Researcher: How does a small helical binder grip a stripe of leucine, isoleucine and valine bordered by charged side chains? That is the problem at this site on a DUF3387 domain-containing protein from a Candidatus Bathyarchaeota archaeon.

The target: MKTEEAYRELQQIVTEINEIQRRRKELSDRELSIILPLERAFGKSMQIIESAKNLVSELEKENLLFPGWNQKTDAIKRVGLKVRALIRKIRGLTFEDREQLYKEIIDNLTKVG

The starting binder, 68 residues long: MSLEEFEKFAFEVLRKLFDLYEEASSTPALSGEERREIEELIAKWFRKVPKALEVVKEEERRRRRRRR

Folding the sequences together gives this model.
Amino acid sequence: MKTEEAYRELQQIVTEINEIQRRRKELSDRELSIILPLERAFGKSMQIIESAKNLVSELEKENLLFPGWNQKTDAIKRVGLKVRALIRKIRGLTFEDREQLYKEIIDNLTKVG
Amino acid sequence: MSLEEFEKFAFEVLRKLFDLYEEASSTPALSGEERREIEELIAKWFRKVPKALEVVKEEERRRRRRRR
């Protein structure tokens, strides 16, 4: 009985590890940069995932995420305009909430590059 | 499962915990609080794995004594 409990405990730990890791395997670091701040603010939804994927696609299509963009103030501001456009579509936020969300997303994107 | 097989499994779990720690440390989008929460879970699990192994070792010692 104790040996079976020990085995189940380790199996459960593996299951929990796999659940934590599964999502990161399916989403890019750029997508997570946008998704995680939005989820902290609003909870999980497919709409958040779709919005993040669309924004990353738009940024890449317009070549705003060129190599070294995160070292240039003007390039960061151009990416920031797209991020602010996404946040503007979200209703019911105070100015302070919008600025915090903006800072979190842009900081994440800048770290990822 | 044999003691040897369980011990191998326990070391595999420890390896997965190290991988999870490294992954969390290298994910820029995680907040400091989210990272700390994952680290606390990992630390908790790191303490549990050797205890689980000791439970299995003690049960095997008891089984050997009863068979003699």
């Amino acid at each position: 009985m104790k040996t079976e409990e020990a085995y189940r405990e380790l199996q459960q730990i593996v299951t929990e590890i796999n659940e934590i890791q599964r999502r990161r395997k399916e989403l890019s670091d750029r997508e997570l940069s946008i998704i995680l701040p939005l989820e902290r603010a609003f909870g999980k939804s497919m709409q958040i995932i779709e919005s993040a994927k669309n924004l990353v696609s738009e940024l890449e299509k317009e070549n705003l995420l060129f190599p070294g963009w995160n070292q240039k103030t003007d390039a960061i501001k151009r990416v920031g305009l797209k991020v602010r456009a996404l946040i503007r579509k979200i209703r019911g936020l105070t100015f302070e909430d919008r600025e915090q969300l903006y800072k979190e997303i842009i900081d994440n994107l800048t770290k990822v590059g | 499962m044999s003691l040897e097989e369980f011990e191998k499994f326990a070391f595999e779990v420890l390896r997965k915990l190290f991988d999870l720690y490294e992954e969390a440390s290298s994910t820029p989008a995680l907040s400091g609080e989210e990272r700390r929460e994952i680290e606390e879970l990992i630390a908790k699990w790191f303490r549990k794995v050797p205890k689980a192994l000791e439970v299995v070792k003690e049960e095997e010692r008891r089984r050997r004594r009863r068979r003699r």

Modeller: It needs to cover the hydrophobic surface without stranding charges. Every structure here is a computed model, and every binding outcome a prediction drawn from it.

Researcher: Would a binder with Phe9Leu and Lys48His outcompete the starting design?

Modeller: Plausibly not; they are predicted to be evenly matched. In the first helix, Phe9 covers the target's Tyr7, Leu10, Gln11 and Val14, while leucine reaches only Leu10. In the second, His48 touches target Glu9 without lysine's salt bridge. The pose shifts and new contacts form, perhaps compensating. The start remains the working design.

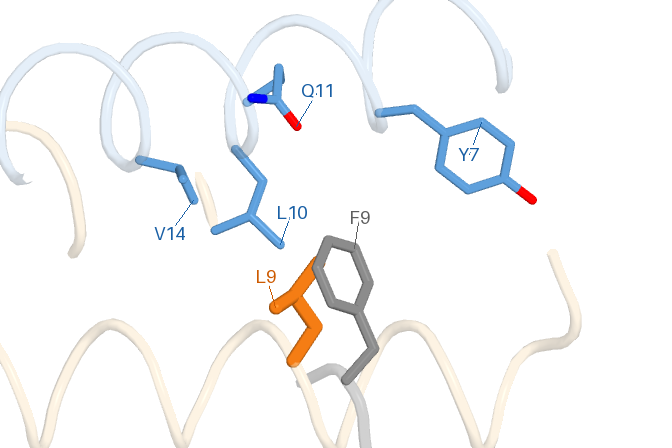
Phe9Leu beside target Tyr7, Leu10, Gln11 and Val14, with the old side chain gray, the new one orange and target residues blue. Each close-up shows one of several predicted models, with close polar atoms joined by dashes; the text counts only contacts that most of the models share.

Researcher: Which direction does binding move with Glu23Met and Val56Ala?

Modeller: Upward, in the prediction. Met23, in the first helix, gives up a hydrogen bond to target Gln21 but lies against Ile20 and Arg24, where a flexible nonpolar chain may fit better. Ala56 largely withdraws from target Thr3, and binder Thr27 gains a hydrogen bond to target Arg24. The credit cannot be divided, and both mutations enter the working design.

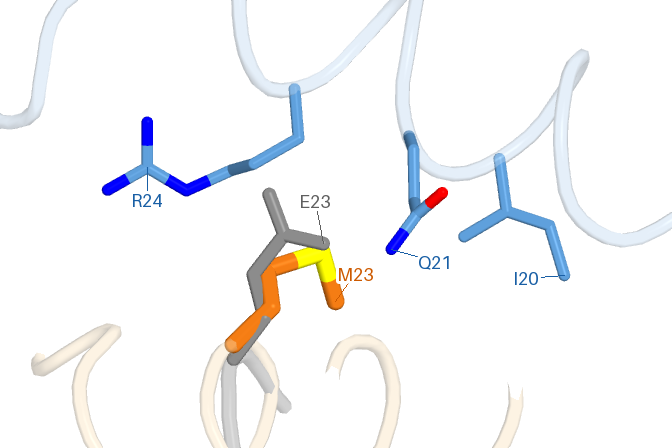
Glu23Met with target Ile20, Gln21 and Arg24.

Researcher: Your verdict on Lys16Met with Thr27Asp?

Modeller: Predicted to be detrimental, so neither stays. Met16 keeps lysine's contacts with target Val14 and Ile17 but loses its hydrogen bond to Asn18. In the loop, Asp27 forms a salt bridge with target Arg24 yet sits near Asp29. Repulsion there may outweigh the bridge.

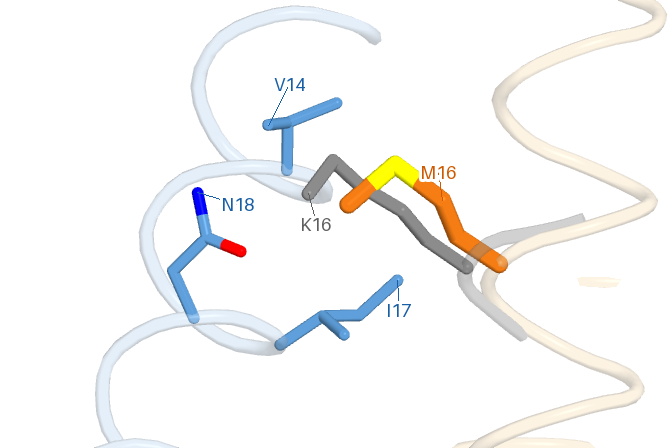
Lys16Met with target Val14, Ile17 and Asn18.

Researcher: Is binding lower or higher after Asp19Met and Lys48Gln?

Modeller: Neither; it is modelled as essentially the same, and the working design stands. Binder residue 19 only grazes target Gln21 either way. Gln48 still touches target Ile13 but loses the bridge to Glu9, suggesting that this bridge adds little.

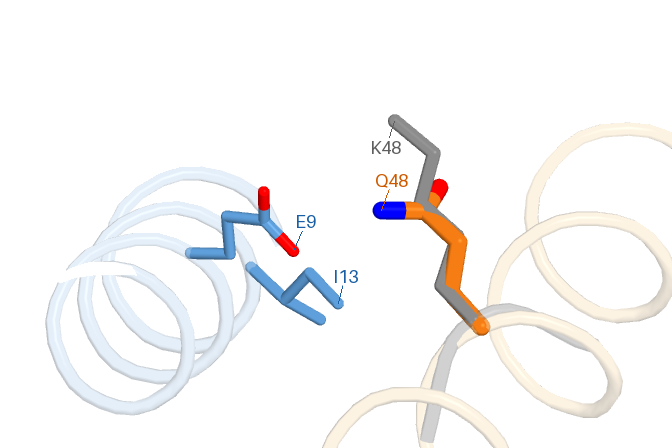
Lys48Gln with target Glu9 and Ile13.

Researcher: Are Leu20Tyr and Ala29Leu likely to make the binder stickier?

Modeller: No, it is predicted to be less sticky, and both are dropped. Tyr20 adds target Ile17 to leucine's contact with Ile20, and Leu29 adds target Val112. However, the binder's Pro28 loses Val112 and its Leu30 loses target Leu36. The extra bulk may displace the loop.

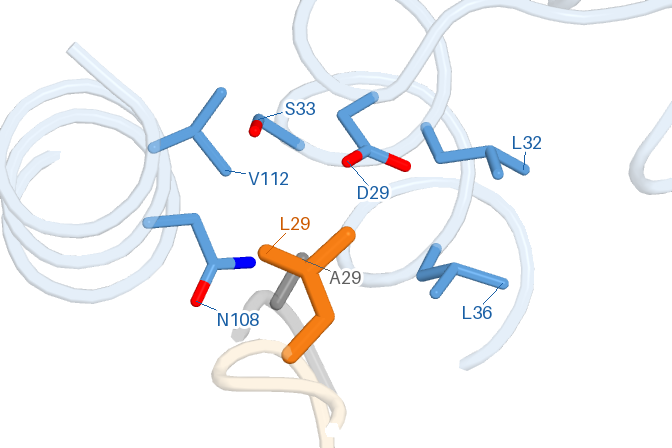
Ala29Leu with target Asp29, Leu32, Leu36, Asn108 and Val112.

Researcher: How do Val13Leu and Lys48Glu alter the interaction?

Modeller: They leave it about the same in the model, so neither is kept. The binder's Leu13 settles against target Leu10, Ile13 and Val14, which valine only skims. Glu48 loses the bridge to target Glu9 and most contact with Ile13. The effects could be small or could cancel.

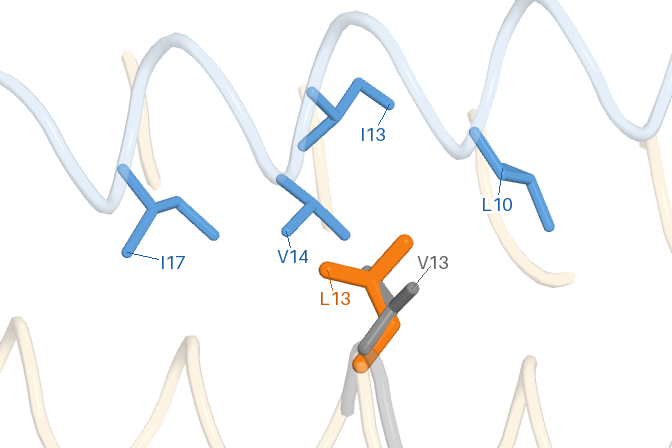
Val13Leu with target Leu10, Ile13, Val14 and Ile17.

Researcher: Would a mutant with Leu17Phe and Ala29Thr outcompete the working design?

Modeller: No, it is predicted to lose. Phe17 extends from target Ile17 to Ile13. Thr29 leaves target Leu32 and Asn108 for Asp29 and Val112, and hydrogen-bonds to Arg24, while binder Thr27 loses its own bond to that arginine. The loop seems merely to trade contacts, though either mutation could be responsible.

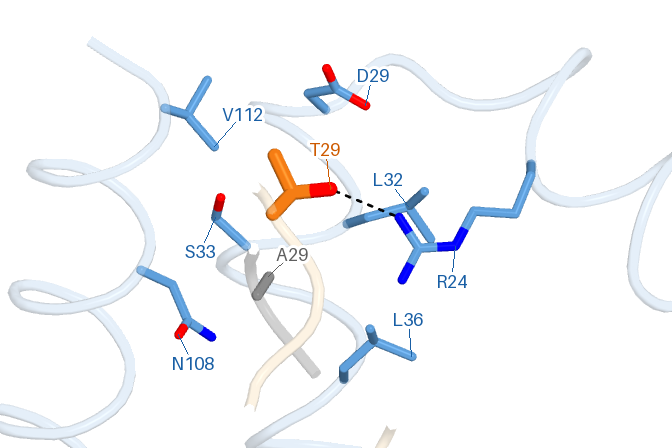
Ala29Thr with target Arg24, Asp29, Leu32, Asn108 and Val112.

Researcher: Where does binding go with Asp19Leu and Ala52Ser?

Modeller: Nowhere; the prediction stays flat, and the working design is unchanged. Leu19 hardly reaches target Gln21, much like aspartate. Ser52, in the second helix, preserves alanine's contact with target Leu10, probably because it is nearly as small.

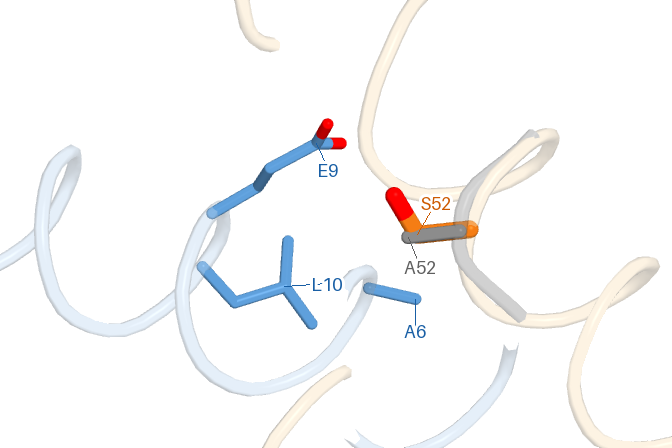
Ala52Ser with target Ala6, Glu9 and Leu10.

Researcher: And the verdict on Thr27Phe with Ala52Met?

Modeller: Strongly detrimental, by prediction, so both are discarded. Phe27 cannot make threonine's hydrogen bond to target Arg24 and lies against Asp29 and Leu32 instead, while the binder's next few residues lose contacts. Met52 spreads beyond target Leu10 to Ala6 and Glu9. Either large side chain might disturb the fit.

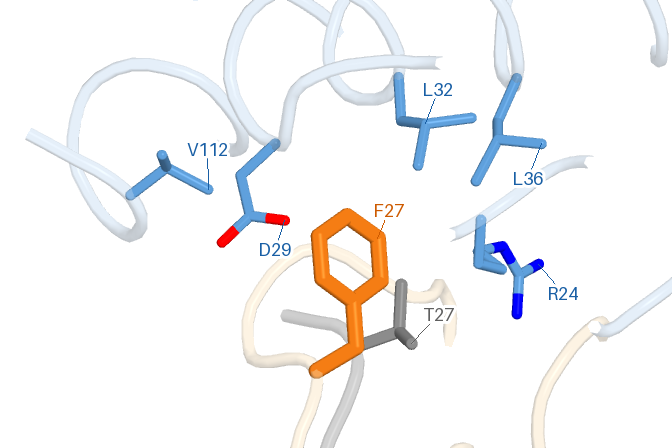
Thr27Phe with target Arg24, Asp29, Leu32, Leu36 and Val112.

Researcher: Is binding lower or higher after Arg15Glu and Trp45Phe?

Modeller: Lower, as computed, and neither is retained. Binder residue 15 has no lasting target contact in either form. Trp45, in the second helix, spans target Ile13, Glu16 and Ile17; phenylalanine meets Leu10 and Ile13, and the pose shifts. The smaller ring is the likelier cause, although the charge reversal could act indirectly.

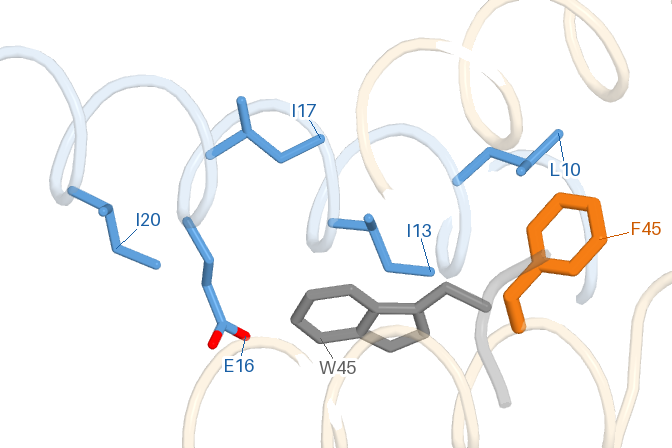
Trp45Phe with target Leu10, Ile13, Glu16, Ile17 and Ile20.

Researcher: Are Lys16Met and Glu59Gln likely to make it stickier?

Modeller: Yes, stickier in the prediction, and both join the working design. Met16 again lies on target Val14 and Ile17, a nonpolar patch that may suit it, without the bond to Asn18. Gln59 keeps hydrogen bonds to target Thr3 but lets go of Lys2. These contacts do not clearly explain the gain, but they and the outcome point toward Thr27Asp as the trouble in the earlier pairing.

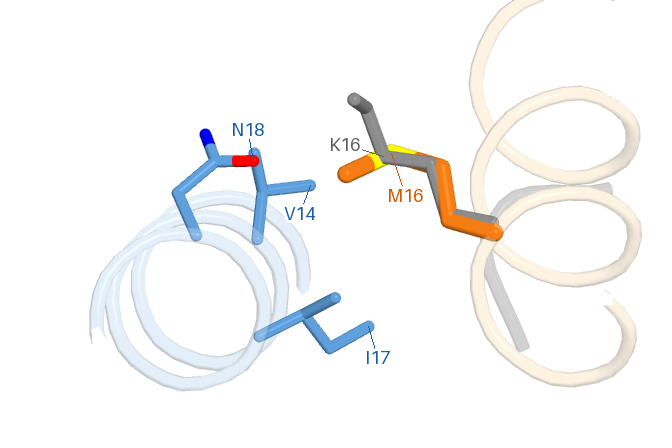
Lys16Met with target Val14, Ile17 and Asn18.

Researcher: What do Ala10Leu and Val55Trp do to the interaction?

Modeller: They diminish it in the model and are left behind. The binder's new leucine reaches target Leu10, which alanine only brushes. Trp55 gains target Thr3 but loses valine's contacts with Met1 and Ala6, and binder Phe6 loses target Thr3 and Ala6. Crowding at this end is a plausible reason.

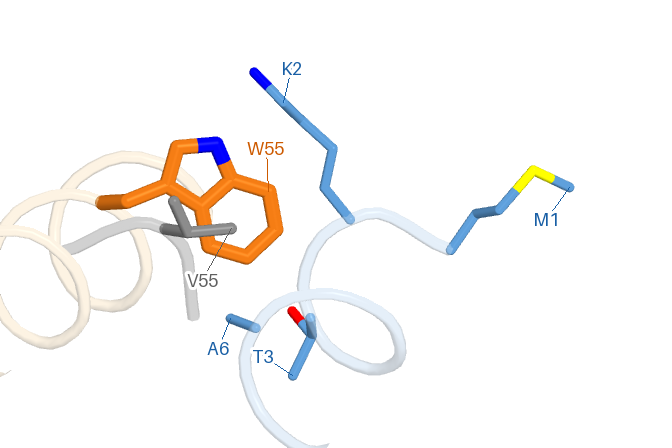
Val55Trp with target Met1, Lys2, Thr3 and Ala6.

Researcher: Would Asp19Glu with Leu20Asn outcompete the working design?

Modeller: No, that mutant is predicted to lose by a wide margin. Glu19 stays at the fringe of target Gln21. Asn20 loses leucine's contact with target Ile20 and puts a polar amide against Ile17. Shedding water there is probably costly, though this mutation is not isolated.

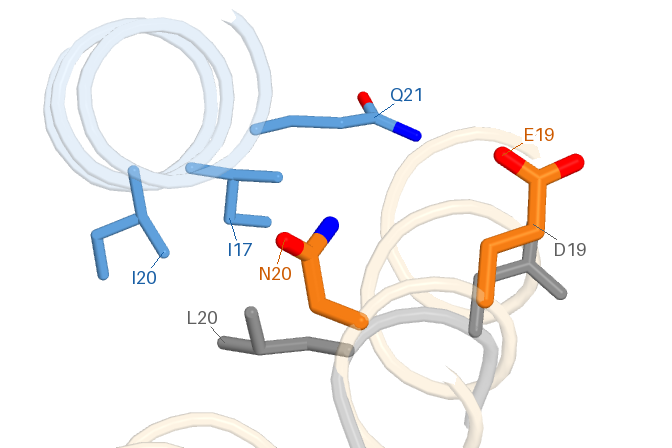
Leu20Asn, made with Asp19Glu, beside target Ile17, Ile20 and Gln21.

Researcher: Which way does binding move with Trp45Asn and Ala52Val?

Modeller: Downward, the model says, so neither stays. Asn45 hydrogen-bonds to target Glu16 and still touches Ile13, but abandons Ile17. Val52 adds target Ala6, while binder Val55 loses it. As with phenylalanine, a smaller residue 45 may cover too little of the stripe.

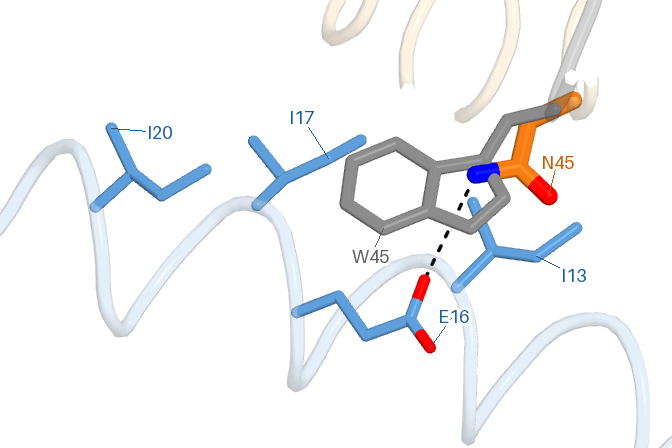
Trp45Asn with target Ile13, Glu16, Ile17 and Ile20.

Researcher: What is the verdict on Asp19Glu with Met23Trp?

Modeller: Severely detrimental in the prediction; both are set aside. Glu19 now forms a salt bridge with target Arg24. Trp23 rests on that arginine as methionine does, but binder Thr27 loses its hydrogen bond to it. The ring may crowd this corner, although Asp19Glu appears in two steep declines and cannot be cleared.

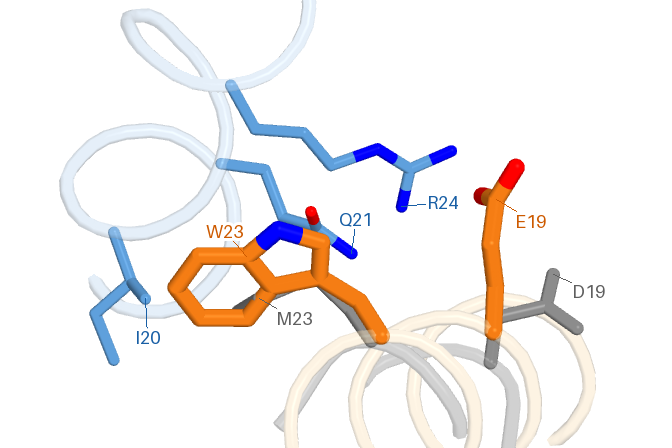
Met23Trp, made with Asp19Glu, beside target Ile20, Gln21 and Arg24.

Researcher: Is binding lower or higher after Glu34Phe and Ile38Ala?

Modeller: Higher, as predicted, and both are kept. In the second helix, Phe34 gives up a salt bridge with target Arg40 to lie against Arg24, Leu32 and Leu36, with a backbone hydrogen bond to Arg24. Residue 38 makes no lasting target contact before or after. The pose shifts: the binder's Ala10 and Val13 close onto the stripe, while its Met23 and Thr27 release target Arg24. The ring probably suits the leucine patch, though the smaller Ala38 may help the rearrangement.

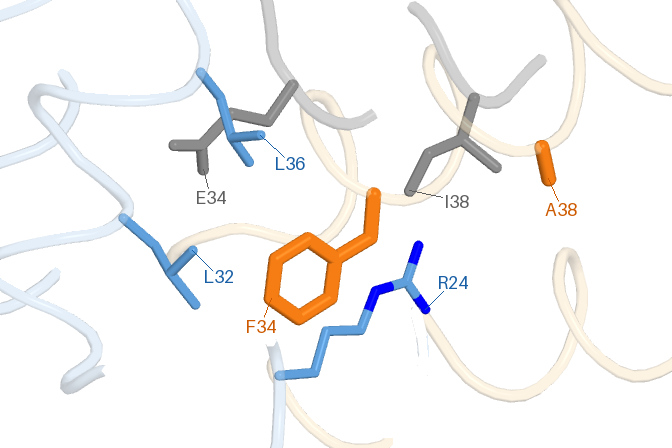
Glu34Phe and Ile38Ala, with the old binder laid onto the new pose, beside target Arg24, Leu32 and Leu36.

Researcher: Which design comes out best overall?

Modeller: That one, with Lys16Met, Glu23Met, Glu34Phe, Ile38Ala, Val56Ala and Glu59Gln. It is predicted to bind far better than the start, with a confidently modelled interface.

Its sequence: MSLEEFEKFAFEVLRMLFDLYEMASSTPALSGEFRREAEELIAKWFRKVPKALEVAKEQERRRRRRRR

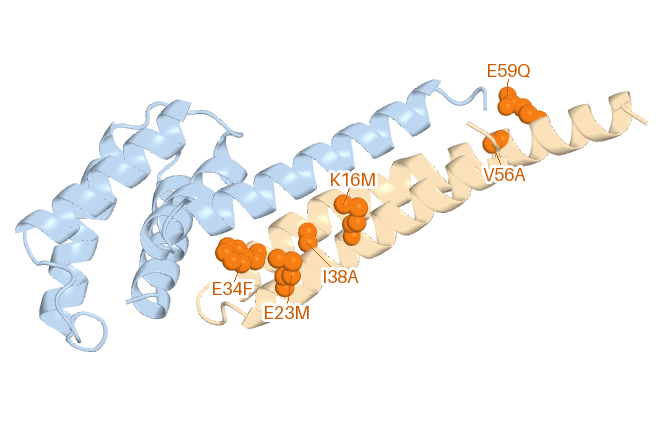
The whole final complex, with the target pale blue, the binder pale orange and side chains that differ from the start as orange spheres.

Researcher: So what does this target want from a binder?

Modeller: The predictions favor continuous nonpolar cover. The binder's aromatic Phe6 and Phe9, aliphatic Val13, Met16, Leu17 and Leu20, and broad Trp45 cover the target's stripe from Tyr7 to Ile20, while Phe34 takes its Leu32 and Leu36. Complementary charges line the edges: binder Glu33 with target Arg40, Glu37 with Arg23 and Arg24, and Lys44 with Glu16, though none is tested by mutation. Binder position 48 appears tolerant.

Since all mutations come in pairs, the warnings are inferences. On the binder, the predictions disfavor a small polar residue at 20, shrinking 45, a negative charge at 27, and added bulk at 23, 27, 29, 52 or 55. An extra contact or salt bridge seems worth little if neighboring residues lose their fit.